The target is adenosylcobinamide kinase from Bacillota.

Target sequence: MMLIIGGAGQGKLAYALEKTGYGPDQVARTPEEARTRPIFAGLEQWPELDENELLAANPDVILICDEVGCGVVPVEPAQRRRREQVGRLCCRLAKRAERVERIFCGLPMVLKGEGPWN

Starting binder sequence: SMERYPGEVRIVQEFIHYVVKNPSMKERPKNGFRNFLAFLKREKPKDYKGLLEAFLEAAKELSKKPGYEEFANEIIEIIKKKLREV

This is the structural model for those sequences.
């Protein structure tokens, strides 16, 4: 599996679509859709995701997640807990990913893996 | 002003630093930055002017570093154009 991270509005999905040639209809927005679609965008909205079940069903999925710590820190305790949950999920996924890229202002930085993505 | 938007300022600082370290890049990086500004205008309209002012301050500081002047000044001009439209 591959993981793409970065702040909201950094162009993560546009980058992934450009690199893969997939169309918008091949993008999952829920864990159920991600069982069969090649790209799962909005992973940060699913802090309680069962990543083991997902990766068993779709081992080559491209996961896209908003990076924790970009933007204004929430004052609400529940929102802070959600950010922590997403952060822990992303750390677990990064350990399992074959490739990790961080996107900022549309530019990829390879954090894990060798050479260009395709 | 930079202290009010630490996360967004860091994104812009890292962006400028990365482009300076990868000089084979062309106009593509500036379009990515414009898209980020468009996102902020849409999603954080109350903060947009303050964000632009913070980004301008950050880009001006970077423009003083050896090797950063040319690209940082290009980013500064983009920000100034957006500030004139506010």

All structures here are computed models of binder and target together, and all binding outcomes are predictions rather than measurements.

The first candidate makes two substitutions in the binder, Met25→Trp and Phe39→Leu. Met25, in a loop, rests on the target's Leu107, while Phe39, in helix 2, lies against the target's Ala8 and Gly9. The pair is expected to weaken binding, so the starting design remains the parent, the sequence on which the next candidate is built. The variant has no reliable modelled position on the target. Tryptophan may crowd its site, or leucine may cover less surface than a flat ring.

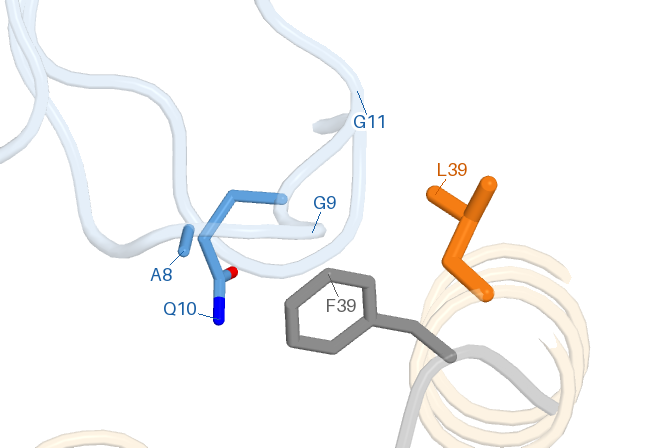
The binder's Phe39→Leu substitution, with the old side chain in gray, the new one in orange and target residues Ala8 to Gly11 in blue. The close-ups each come from a single predicted structure, whose polar contacts are dashed; the text follows the consensus of the predictions, so the two can differ.

The next candidate combines Glu8→Gln in helix 1 with Pro29→Ile in helix 2. Glu8 only grazes the target's Gly71, and Pro29 sits against the target's Leu107. In the models, these substitutions appear to compromise binding, and the parent stays. The complex is too uncertain to show new contacts or explain the loss.

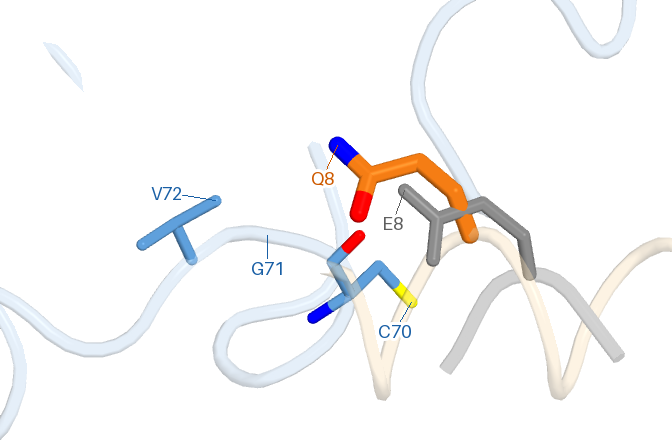
The binder's Glu8→Gln substitution beside target residues Cys70, Gly71 and Val72.

Phe36→Val and Phe39→Asn replace two rings on helix 2, the first touching the target's Gln10 and Cys105, the second its Ala8 and Gly9. The prediction flags this candidate as probably looser than the parent, and it is set aside. No dependable binding arrangement emerges. Small target residues such as alanine and glycine leave backbone exposed, which broad rings plausibly cover better than short side chains do.

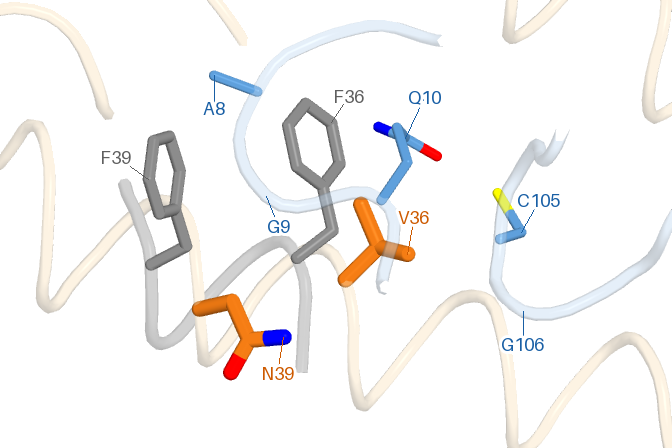
The binder's Phe36→Val and Phe39→Asn substitutions near target residues Ala8, Gly9, Gln10 and Cys105.

Phe15→Ile comes together with Phe36→Trp. Phe15, in helix 1, meets the target's Phe104, Cys105 and Leu107, while Phe36 meets its Gln10 and Cys105. The predicted effect is a far tighter hold on the target, and this candidate becomes the parent.

Ile15 keeps the target's Phe104 and Cys105, and Trp36 lies across its Gly9 and Gln10. Elsewhere, the binder's Arg28 gains a hydrogen bond to the backbone of target Gly106, and its Phe33 settles against target Cys105. The binder's Ile11 and Tyr18 let go of target Cys70 and Met109, respectively. A larger ring at 36 and less bulk at 15 may seat both helices better, though neither substitution can be credited alone.

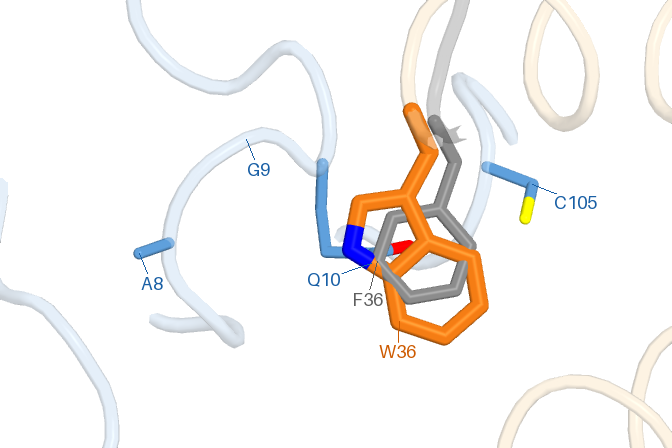
The binder's Phe36→Trp substitution with target residues Ala8, Gly9, Gln10 and Cys105.

The following candidate carries Tyr18→Phe and Phe39→Lys. Tyr18, in helix 1, leans on the target's Phe104 and Leu107, and Phe39 covers its Ala8 and Gly9. This binder is predicted to bind much more loosely, so neither substitution is kept. Its placement is uncertain, but a flexible, charged lysine seems poorly suited to an uncharged patch, and removing the tyrosine hydroxyl may add to the cost.

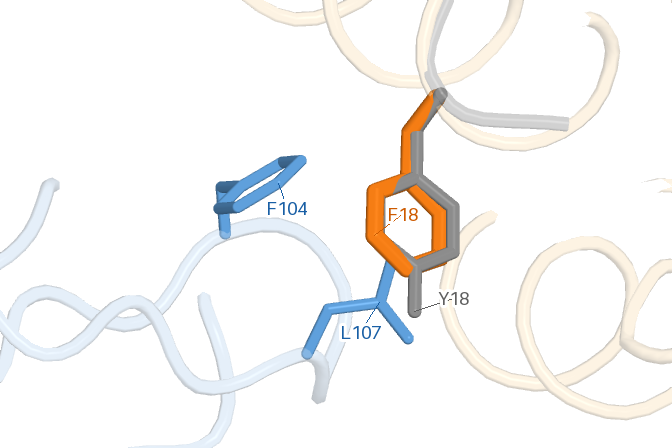
The binder's Tyr18→Phe substitution, laid onto the parent's pose, with target residues Phe104 and Leu107.

Glu14→Arg, Ile15→Glu and Arg28→Ile each alter a charge. Glu14, in helix 1, forms a salt bridge with target Arg102 and touches target Phe104, and Ile15 contacts target Phe104 and Cys105. Arg28, in helix 2, bonds to the backbone of target Gly106 and lies along target Leu107. Computed binding by this variant trails the parent's by a wide margin, and it is dropped. The models settle on no clear arrangement. Likely liabilities include one arginine facing another, an acid against a nonpolar surface and a missing hydrogen bond donor.

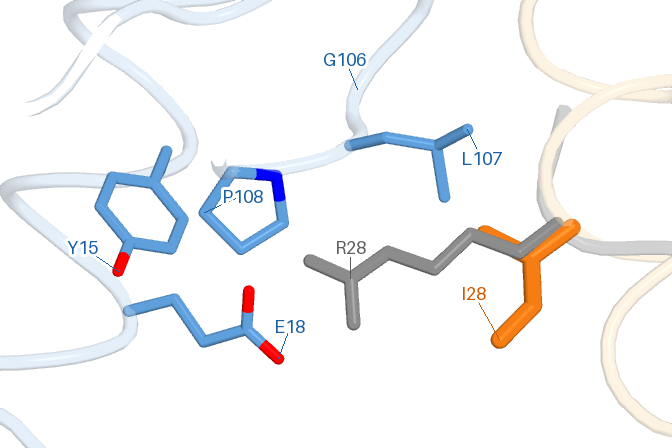
The binder's Arg28→Ile substitution, laid onto the parent's pose, near target residues Glu18, Gly106 and Leu107.

Next come Pro29→Gly, Phe39→Tyr and Arg84→Lys. Pro29 touches target Leu107, Phe39 covers target Ala8 and Gly9, and Arg84, in helix 4, has no lasting contact with the target. Together they are expected to improve binding, and all three pass into the new parent.

Gly29 only brushes target Cys105 and Leu107, Tyr39 keeps the old ring's contacts, and Lys84 finds no steady partner. The binder's Ile15 now reaches target Leu107, and its Tyr18 rests on target Pro108 and hydrogen bonds to that residue's backbone, although the salt bridge from binder Glu14 is lost. Removing the proline ring may let neighbouring side chains settle closer, but that effect is not isolated.

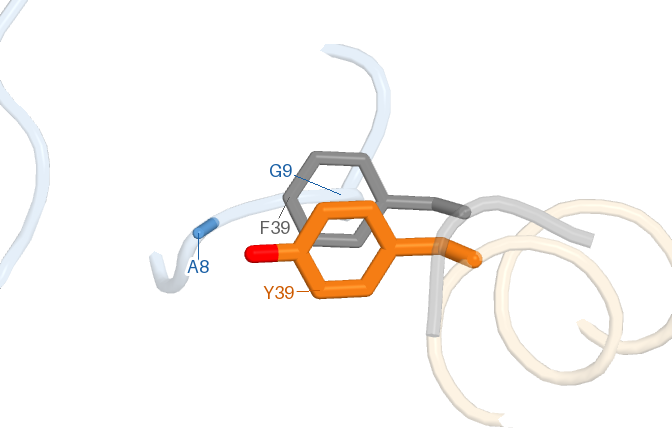
The binder's Phe39→Tyr substitution beside target residues Ala8 and Gly9.

Gly32→Met and Tyr39→Thr both fall in helix 2, where Gly32 skims the target's Cys105 and Tyr39 covers its Ala8 and Gly9. According to the models, the pair appears to compromise binding severely, and the parent stands. The new contacts cannot be read reliably. There may be little room for a side chain at 32, and threonine probably cannot replace a ring at 39.

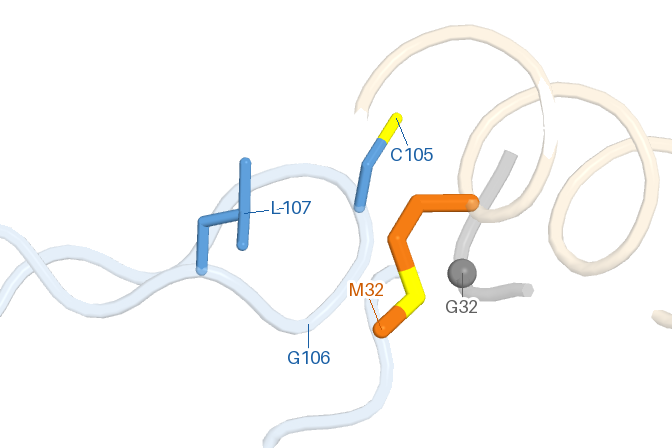
The binder's Gly32→Met substitution near target residues Cys105, Gly106 and Leu107.

Another candidate pairs Ile15→Val with Tyr39→Phe. Ile15 contacts the target's Phe104, Cys105 and Leu107, and Tyr39 its Ala8 and Gly9. The prediction marks this pair as probably tighter than the parent, and both substitutions are carried forward. Val15 and Phe39 keep the same partners, while the binder's Glu14 regains its salt bridge with target Arg102. Trimming these side chains may allow a small shift that favors the charge pair.

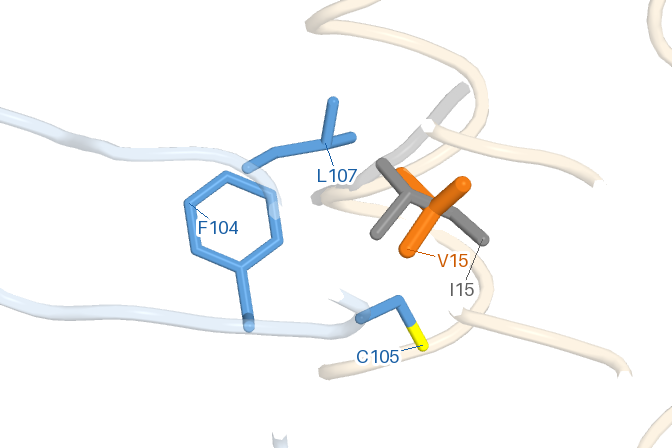
The binder's Ile15→Val substitution with target residues Phe104, Cys105 and Leu107.

Ile11→Gln is tried with Trp36→Met. Ile11, in helix 1, rests against the target's Gln10, and Trp36 now spans its Gly9, Gln10 and Cys105. The computed effect is a far looser hold, and the parent is retained. Gln11 makes a hydrogen bond to target Gln10, but Met36 keeps only target Cys105, and the binder's Val15 loses target Leu107. A new hydrogen bond, which must compete with water, apparently does not repay the lost packing.

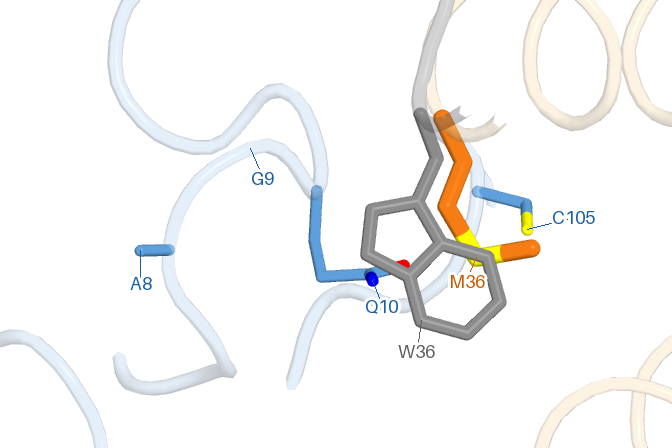
The binder's Trp36→Met substitution beside target residues Ala8, Gly9, Gln10 and Cys105.

Val19→Met and Phe33→Arg alter helices 1 and 2, respectively. Val19 just reaches the target's Leu107, while Phe33 presses on its Cys105. With these substitutions, the binder is modelled to bind much more loosely, and neither is adopted. Met19 now lies against target Leu107, but Arg33 hardly meets target Cys105. The binder's Met25 shifts from target Leu107 to Pro108, and its Arg28 loses the backbone hydrogen bond and sits near the target's positively charged Lys19. The local gain seems outweighed by these wider disturbances.

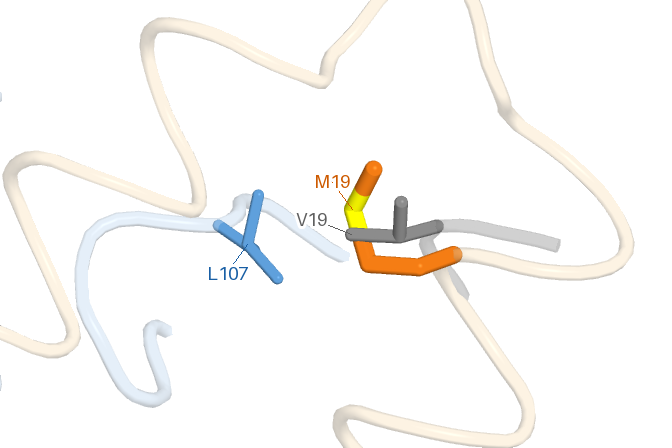
The binder's Val19→Met substitution next to target residue Leu107.

The next candidate has Glu8→Leu, Tyr18→Phe and Phe39→Met. Glu8 has no steady partner, Tyr18 touches target Phe104 and Leu107 while bonding to the backbone of target Pro108, and Phe39 covers target Ala8 and Gly9. Predicted binding by this variant falls far behind that of the parent, which stays. Leu8 merely grazes target Cys70, and Met39 keeps the ring's partners. Phe18 preserves the packing but has no hydroxyl for the hydrogen bond. That loss is a plausible cause, though methionine may also fit less well than a ring.

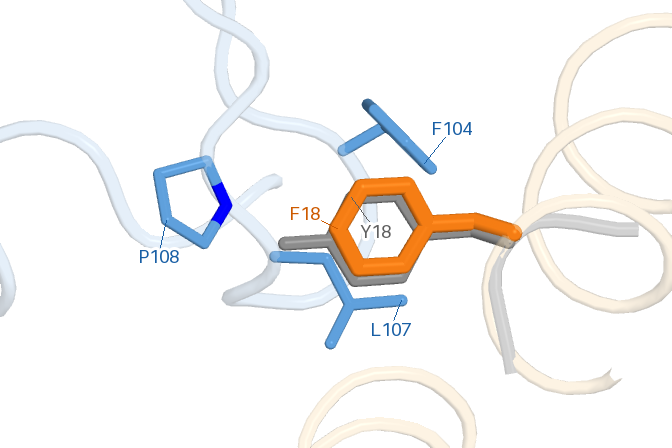
The binder's Tyr18→Phe substitution with target residues Phe104, Leu107 and Pro108.

Glu8→Tyr is combined with Arg28→Ala. Glu8 makes no regular contact, whereas Arg28 in this parent forms a salt bridge with target Glu18, bonds to the backbone of target Gly106 and lies along target Leu107. The combination is expected to weaken binding and is not kept. Tyr8 gains contact with target Cys70 and Gly71, but Ala28 scarcely reaches target Cys105 and Leu107, and the binder's Val15 parts from that leucine. Arginine offers charge, hydrogen bonding and a long nonpolar stem, which the added ring probably cannot make up for.

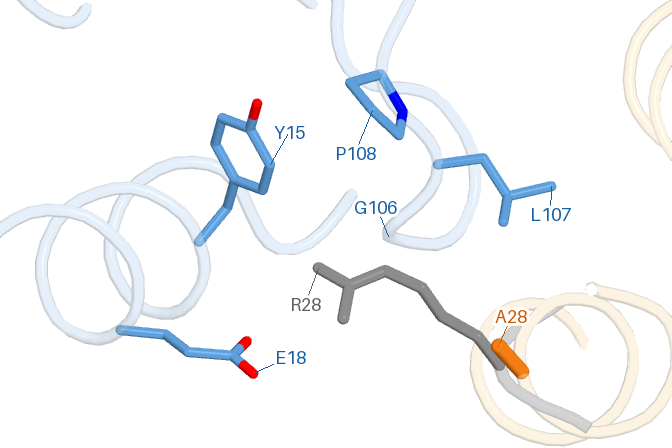
The binder's Arg28→Ala substitution near target residues Glu18, Gly106 and Leu107.

Val15→Met and Phe39→Tyr follow. Val15 sits against the target's Phe104, Cys105 and Leu107, and Phe39 against its Ala8 and Gly9. In the models, the pair appears to be neutral, so the parent is unchanged. Both new residues keep the same partners. This suggests some latitude for a nonpolar chain at 15 and either ring at 39, although opposing effects could be cancelling.

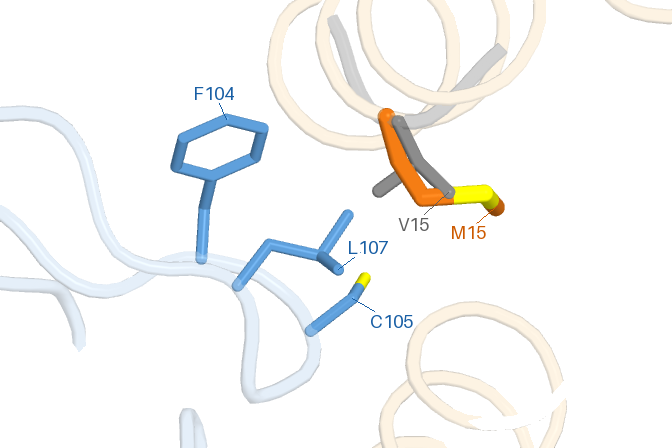
The binder's Val15→Met substitution beside target residues Phe104, Cys105 and Leu107.

Ile11→Val, Arg28→Pro and Phe39→Leu arrive together. On the target, Gln10 meets the binder's Ile11, Glu18, Gly106 and Leu107 meet its Arg28, and Ala8 and Gly9 meet its Phe39. The prediction flags this candidate as probably far looser than the parent, and it is discarded.

Val11 touches target Gln10 and Phe104, but Pro28 only skims target Cys105 and Leu107, and Leu39 retains just target Gly9. The binder's Glu14 loses its salt bridge, its Val15 and Tyr18 lose some packing, and its Arg10 comes near the like-charged target Arg102. Proline cannot supply arginine's polar bonds and may also distort helix 2.

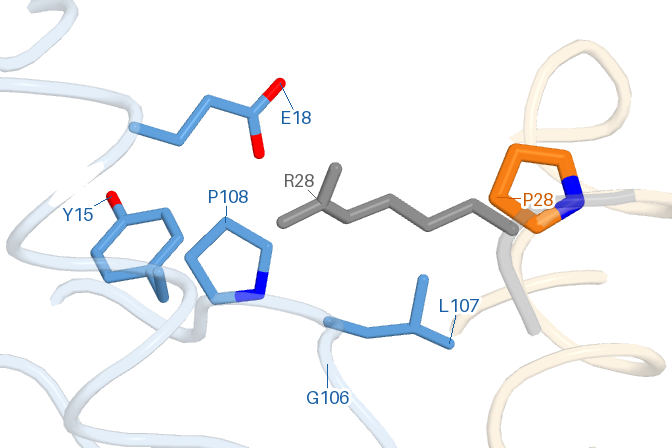
The binder's Arg28→Pro substitution with target residues Glu18, Gly106 and Leu107.

Another candidate carries Val15→Phe, Arg28→Leu and Trp36→Thr. Val15 contacts target Phe104, Cys105 and Leu107; Arg28 engages target Glu18, Gly106 and Leu107; and Trp36 spans target Gly9, Gln10 and Cys105. The predicted hold on the target is far looser, and the parent remains. No trustworthy complex is obtained. Added bulk at 15, lost polar bonds at 28 and the missing ring at 36 could each contribute.

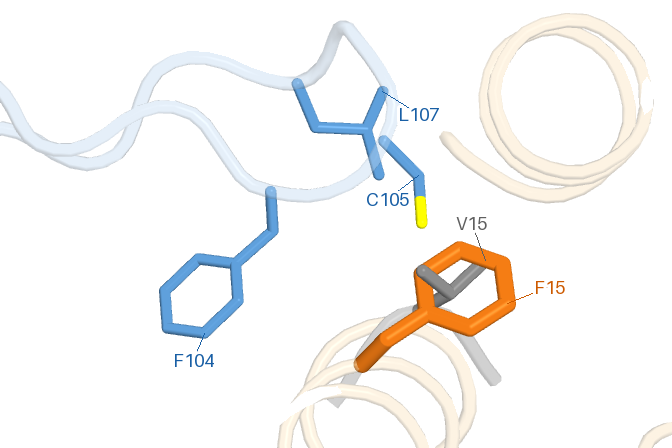
The binder's Val15→Phe substitution near target residues Phe104, Cys105 and Leu107.

Val19→Trp is paired with Trp36→Leu. Val19 lightly touches the target's Leu107, and Trp36 covers its Gly9, Gln10 and Cys105. This binder is computed to bind much more loosely and is set aside. Trp19 still only brushes the target's leucine, while Leu36 keeps the tryptophan's partners. The binder's Tyr5 and Asp47 gain contact with target Val72, but its Glu14 loses the bridge to target Arg102. The binder may have shifted, and leucine may cover the same residues less fully.

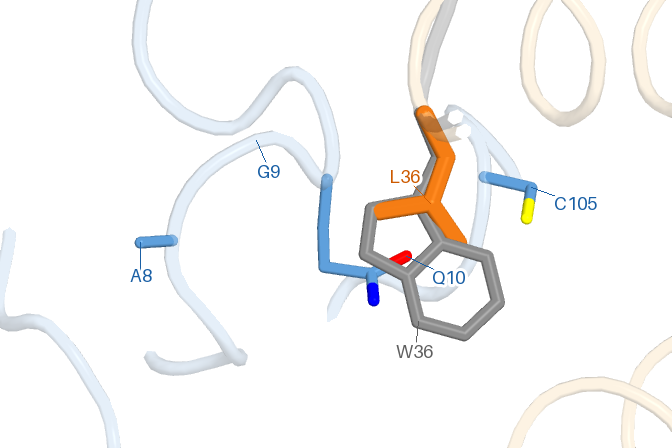
The binder's Trp36→Leu substitution with target residues Ala8, Gly9, Gln10 and Cys105.

Arg28→Phe and Gly32→Tyr place rings on successive turns of helix 2. Arg28 engages the target's Glu18, Gly106 and Leu107, and Gly32 grazes its Cys105 and Gly106. Modelled binding by this variant lags far behind the parent's, and neither substitution is kept. Its position on the target is unresolved. Phenylalanine cannot form a salt bridge, and tyrosine may push the helix away from the target loop.

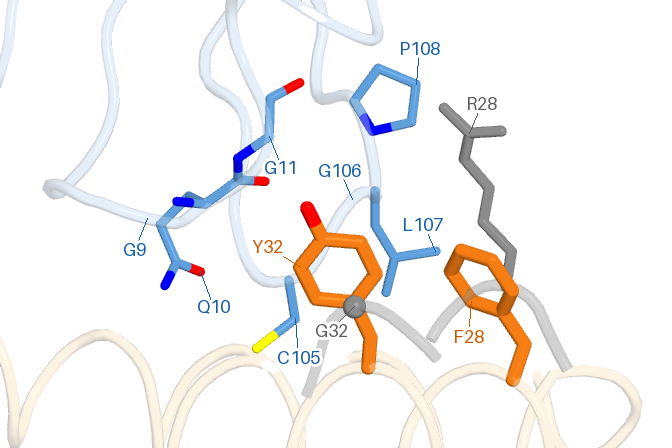
The binder's Arg28→Phe and Gly32→Tyr substitutions beside target residues Gly9 to Gly11 and Cys105 to Pro108.

The best design overall is the parent produced by Ile15→Val and Tyr39→Phe. It differs from the start by Phe15→Val, Pro29→Gly, Phe36→Trp and Arg84→Lys, and is predicted to bind far better, with a confidently modelled interface.

Final binder sequence: SMERYPGEVRIVQEVIHYVVKNPSMKERGKNGFRNWLAFLKREKPKDYKGLLEAFLEAAKELSKKPGYEEFANEIIEIIKKKLKEV

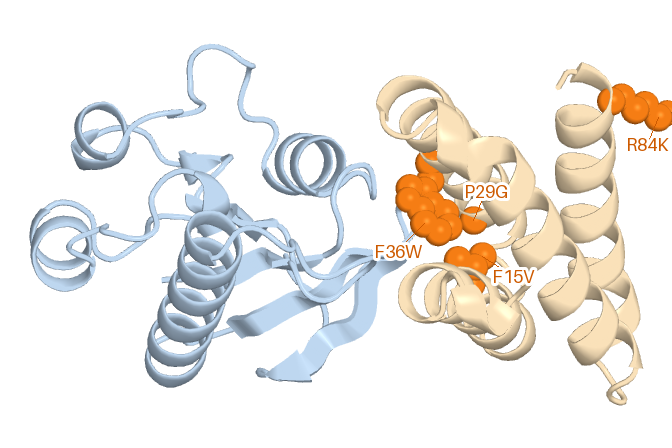
The whole final complex, with the target in pale blue, the binder in pale orange and side chains that differ from the start as orange spheres.

Against this target, the predictions favor nonpolar coverage of two patches. The target's Phe104, Cys105 and Leu107, on two strands and the loop between them, are met by an aliphatic side chain at binder position 15, such as valine, along with the binder's Tyr18, Met25 and Phe33. The target loop from Ala8 to Gln10 is best covered by the binder's Ile11 and by broad rings, tryptophan at 36 and phenylalanine or tyrosine at 39. Around these patches, the models favor specific polar links: binder Glu14 to target Arg102, the binder's Tyr18 hydroxyl to the backbone of target Pro108, and binder Arg28 to target Glu18 and the backbone of target Gly106.

The favored designs also have glycine at binder positions 29 and 32, where helix 2 passes close to the target. The predictions argue against bulk at 32, charge at 15 or 33, nonaromatic residues at 36 or 39, and giving up the polar links for new contacts at the edge. Because every candidate combines substitutions, these preferences are inferred from patterns across candidates and are less certain for any single position.